The surface this binder covered was a patch of helices, strands and loops on a nucleotidyltransferase domain-containing protein from an Anaerolineales bacterium, with aromatic side chains lying among charged ones. All the structures and outcomes here came from computer predictions, and none from experiment.

The target sequence: MIESLMQLSHLSASERLALTELLNRLEREYDHIVLQVILYGSSVRGDRSPDSDVDLLIVTCSDDWRTQEPLRFLIAHLSTQHDVFLSPWIISLERFERLRQNQSLLYDRIGQEGLVLLRLSQQPVVKV

The starting binder, a 92-residue minibinder: MSEEEEEEEERERREELIAIVRKKYKNFPPDLRELIEEIEELFEKISPEELYSLLDQFEIIVYMIIYGGGKNDKRHKRALKRLLRKLEKALQ

At the outset, the binder's third helix lay across the target's Arg72, Ala76 and Trp89. Its first helix reached the target's Arg95 and Arg98, and its fourth met the target's Phe85 and several aspartates.

We begin with arginine in place of Pro48, in the binder's third helix, which was predicted to be neutral. Neither side chain made steady contact with the target, and the starting design remained the running best.

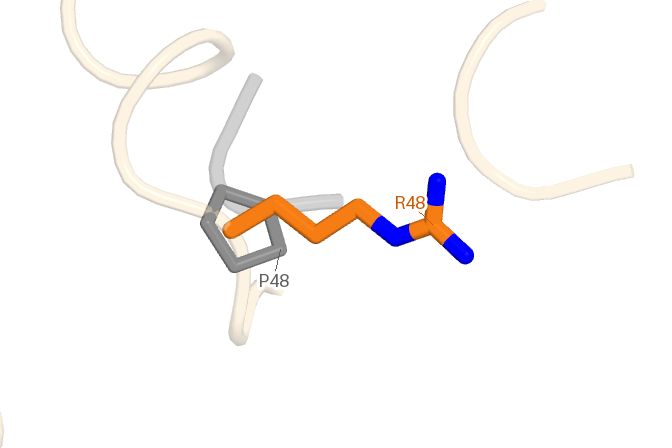
Arginine in place of Pro48, with the old side chain gray and the new one orange; target residues, blue in close-ups, are too distant to appear. Here and below, any dashes link polar atoms that lie close in one sampled model; only those that persist from model to model count as bonds in the text.

Leucine in place of Asp56, with tyrosine in place of Glu59, scored far below the running best. Both binder acids had formed salt bridges with the target's Arg72, and Asp56 had also hydrogen-bonded to the target backbone at Ile90. The mutant could not be placed with confidence, so any blame on the lost charges is an inference.

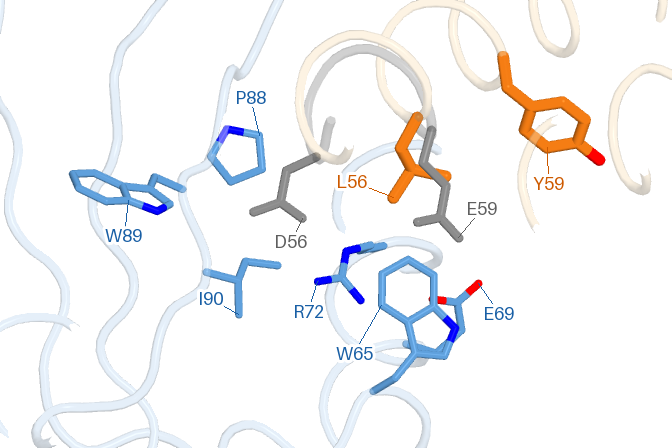
Leucine in place of Asp56 and tyrosine in place of Glu59, laid onto the earlier pose near the target's Arg72 and Ile90.

Methionine in place of Glu6 and arginine in place of Glu9, both in the first helix, were predicted to be strongly beneficial. Position 6 traded a salt bridge with the target's Arg98 for packing against Glu94, Arg95 and Arg98, whose carbon stems may suit a flexible, greasy side chain. The binder's Arg9 only grazed the target, while its Met1 gained backbone hydrogen bonds. Neither mutation could be credited alone, and both entered the running best.

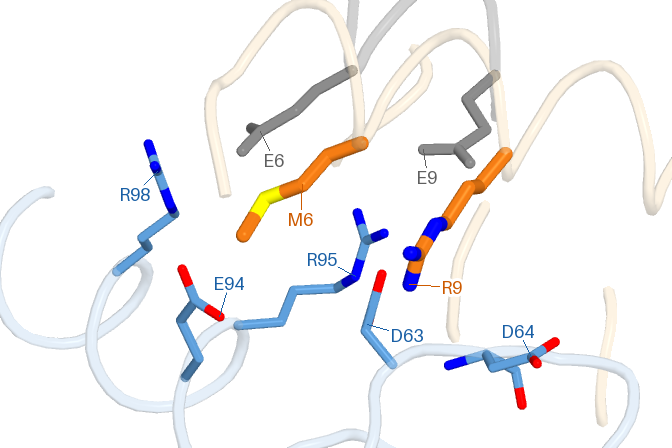
Methionine in place of Glu6 and arginine in place of Glu9, with the old binder laid onto the new pose near the target's Asp63, Arg95 and Arg98.

With leucine in place of Met6 and tryptophan in place of Asp56, the mutant was expected to be a much weaker binder. Leucine no longer touched the target's Glu94 or Arg98. Tryptophan packed widely and kept the bond to the target's Ile90, but could form no salt bridge with Arg72. Either loss might have mattered.

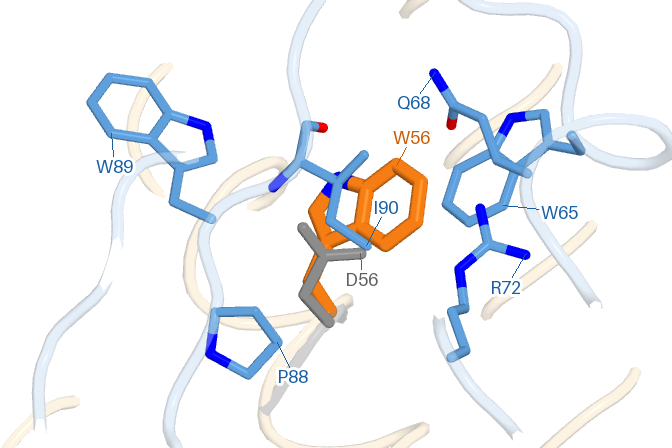
Tryptophan in place of Asp56, among the target's Trp65, Arg72 and Ile90.

Leucine in place of Ala79, in the fourth helix, scored above the running best and was carried forward. The alanine had by then no steady contact, whereas leucine packed against the target's Phe85. The longer hydrophobic side chain probably filled a gap beside the ring.

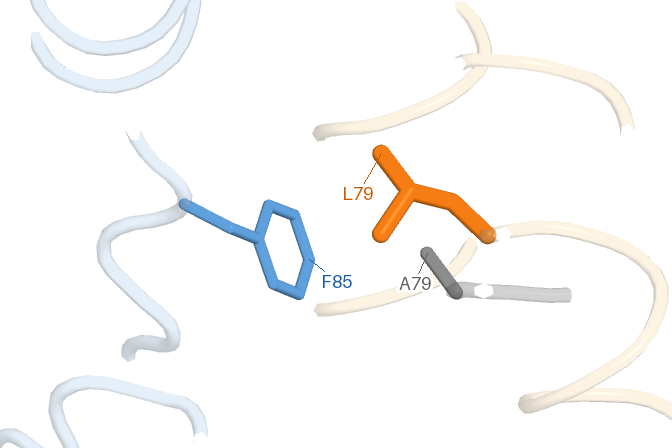
Leucine in place of Ala79, beside the target's Phe85.

Next came tyrosine in place of Glu3 and tryptophan in place of Glu59, together predicted to be deleterious. Position 3 hardly touched the target either way. Tryptophan lay against the target's Trp65 and Arg72 and removed a clash of charge with Glu69, but the salt bridge to Arg72 was gone, perhaps the larger effect.

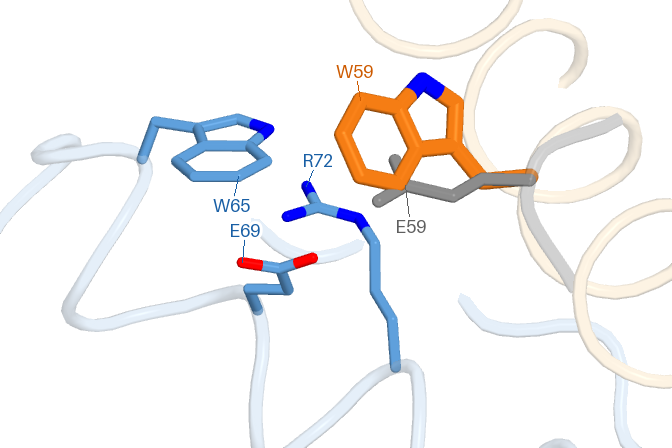
Tryptophan in place of Glu59, near the target's Trp65, Glu69 and Arg72.

Phenylalanines in place of both Asp56 and Arg75 scored far below the running best. The rings found packing, but the binder lost salt bridges to the target's Arg72 and Asp83, and backbone hydrogen bonds at both sites. Nonpolar contact seemed a poor substitute.

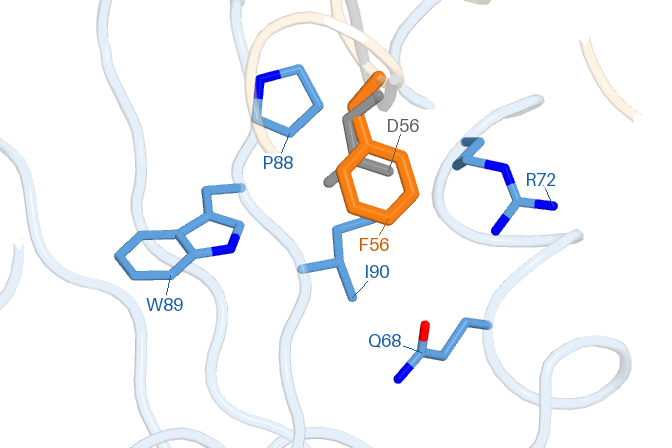
Phenylalanine in place of Asp56, near the target's Arg72, Trp89 and Ile90.

Tyrosine in place of Arg13, paired with alanine in place of Tyr63, was predicted to be strongly deleterious. Position 13 still rested on the target's Trp65. Alanine kept contact with the target's Phe73 but lost the packing on Arg72 and the hydrogen bond to Glu69, and the binder's first helix shed contacts too.

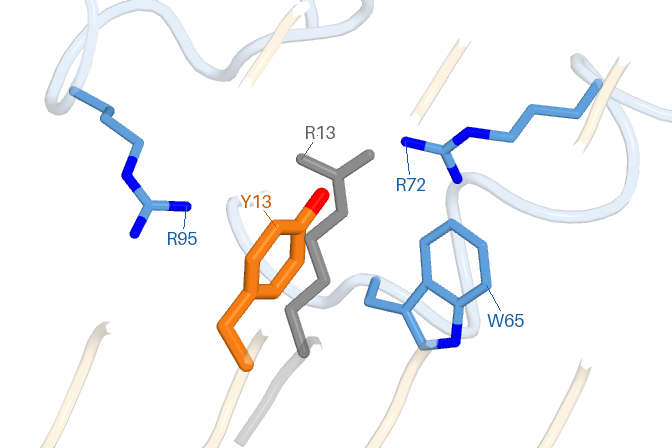
Tyrosine in place of Arg13, with the old binder laid onto the new pose near the target's Trp65 and Arg72.

A much weaker binder was expected from lysine in place of Ser2 with glutamine in place of Asp56. Position 2 had little contact to lose. Glutamine still hydrogen-bonded to the target's Ile90, but the salt bridge to Arg72 vanished and the binder shifted. Polarity alone appeared insufficient at 56, although that position was never changed by itself.

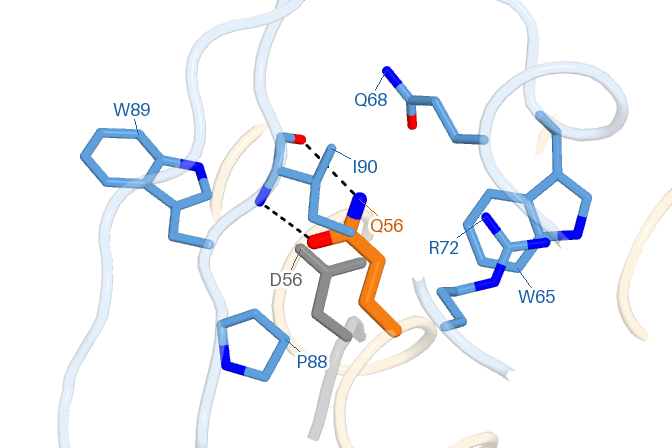
Glutamine in place of Asp56, near the target's Gln68, Arg72 and Ile90.

Valine in place of Glu10 scored far below the running best. Neither residue had a steady target contact in this comparison, so direct contacts did not explain the drop. Packing was lost elsewhere, and valine's poor fit to helices may have contributed.

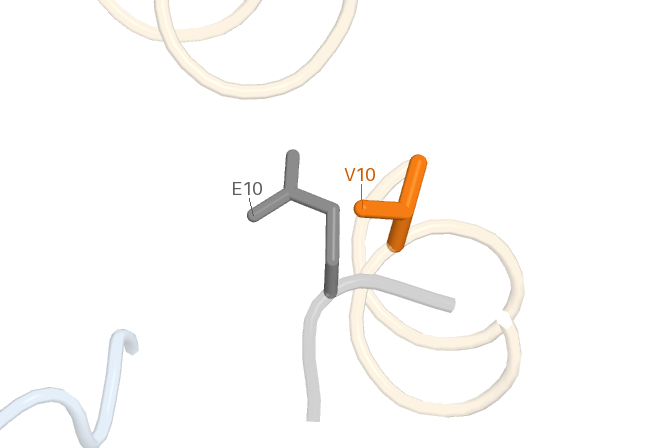
Valine in place of Glu10, with no target residue close enough to draw.

Arginines in place of Ser53 and Lys86 were predicted to be deleterious. The binder's Arg53 kept the contact with the target's Trp89 and added Leu106, while its Arg86 preserved the salt bridge to the target's Asp53. Contacts slipped elsewhere, hinting that the extra bulk disturbed the fit.

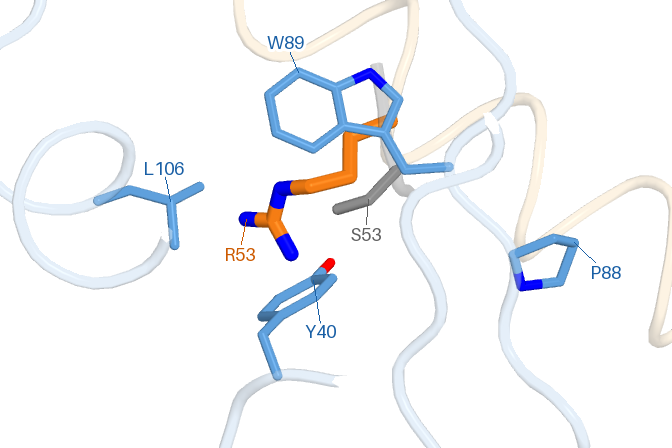
Arginine in place of Ser53, near the target's Trp89 and Leu106.

Glutamine in place of Glu3 scored about level with the running best and was not kept. A glancing contact with the target's Arg98 became a hydrogen bond, to no evident advantage.

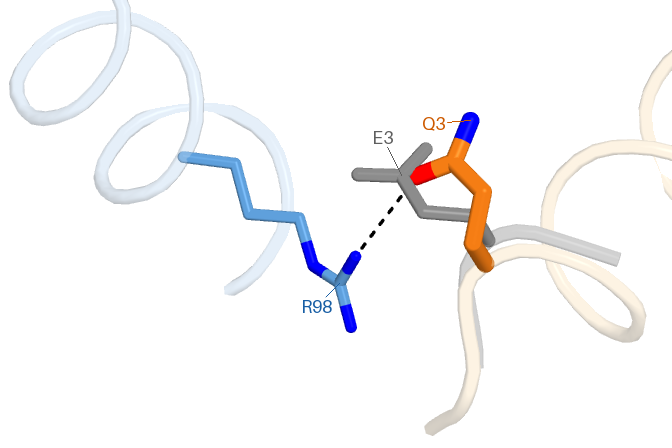
Glutamine in place of Glu3, beside the target's Arg98.

Histidine in place of Tyr52, with valine in place of Ile60, was expected to give a stronger binder. Tyrosine had been resting on the target's Trp89; histidine hydrogen-bonded to Trp89 and Arg95 and packed against Ile91 and Arg95. Valine kept all of isoleucine's partners in the target's largely hydrophobic patch around Ile75 and Pro88. The new polar bonds were a plausible cause, but the mutations were not separated, and both joined the running best.

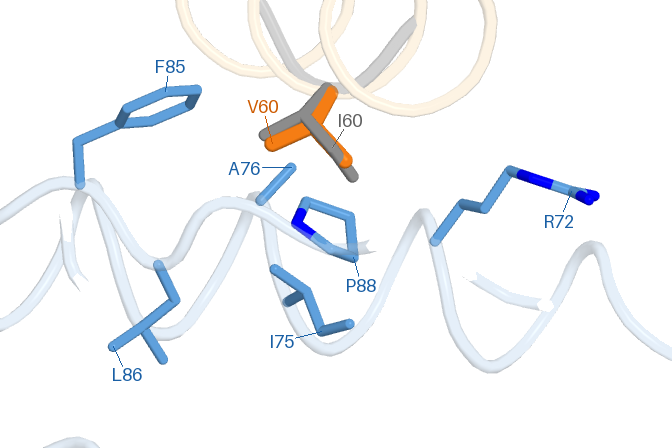
Valine in place of Ile60, among the target's Ile75, Ala76, Phe85 and Pro88.

Glutamate in place of Ser53 and phenylalanine in place of Glu59 scored below this running best. Glutamate gained a hydrogen bond to the target's Tyr40. Phenylalanine touched the target's Trp65 but left Arg72, so once again a ring at 59 cost a salt bridge.

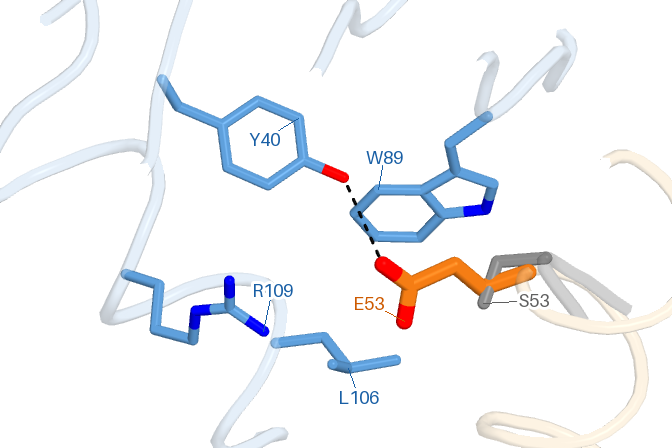
Glutamate in place of Ser53, near the target's Tyr40 and Trp89.

Tyrosine in place of Arg13, this time alone, was predicted to be deleterious. It stayed on the target's Trp65 and replaced a like-charge approach to Arg72 with a hydrogen bond. That looked favorable, so the local contacts left the result unexplained.

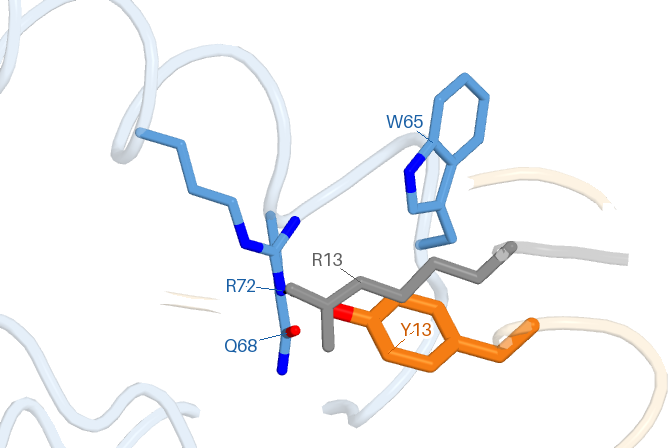
Tyrosine in place of Arg13, near the target's Trp65 and Arg72.

With isoleucine in place of Tyr63, the binder was expected to be weaker. Isoleucine packed on the target's Arg72, Phe73 and Ala76 but, like alanine earlier, could not hydrogen-bond to Glu69, suggesting that the hydroxyl mattered.

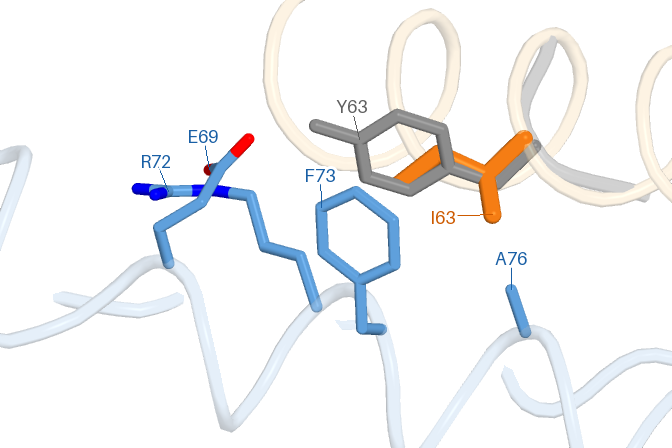
Isoleucine in place of Tyr63, near the target's Glu69, Arg72 and Phe73.

The best design overall therefore carried Met6, Arg9, His52, Val60 and Leu79. It scored far above the start, with a confidently predicted interface.

Its sequence: MSEEEMEERERERREELIAIVRKKYKNFPPDLRELIEEIEELFEKISPEELHSLLDQFEVIVYMIIYGGGKNDKRHKRLLKRLLRKLEKALQ

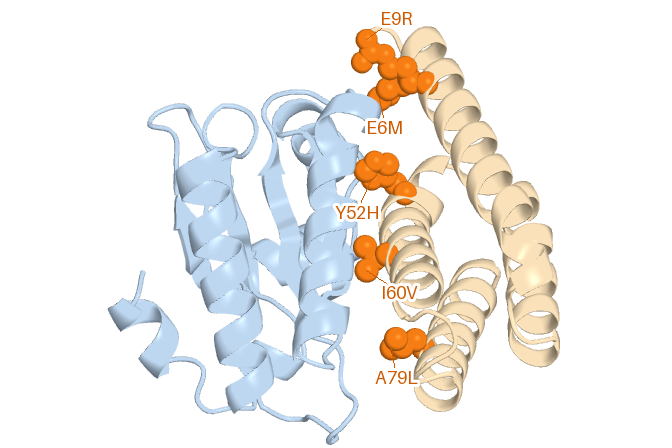
The final complex, with the target pale blue, the binder pale orange and the side chains that differ from the start as orange spheres.

So what did this target want? The predictions favored acids at binder positions 56 and 59, facing the target's Arg72, and a tyrosine at 63 reaching its Glu69. Beside them they favored hydrophobic side chains, with Val60 in the central patch and Leu79 on the target's Phe85. The binder's Met6 and His52, each introduced with another mutation, met the target's Arg95, while basic residues at binder positions 75, 82 and 86 paired with target aspartates.

The predictions went against mutants that gave up either acid for packing or enlarged the binder's Ser53, though those mutations always came in pairs. They also went against valine at 10, tyrosine at 13 and isoleucine at 63, each on its own. Added contact was often not enough when an existing salt bridge or hydrogen bond was the price.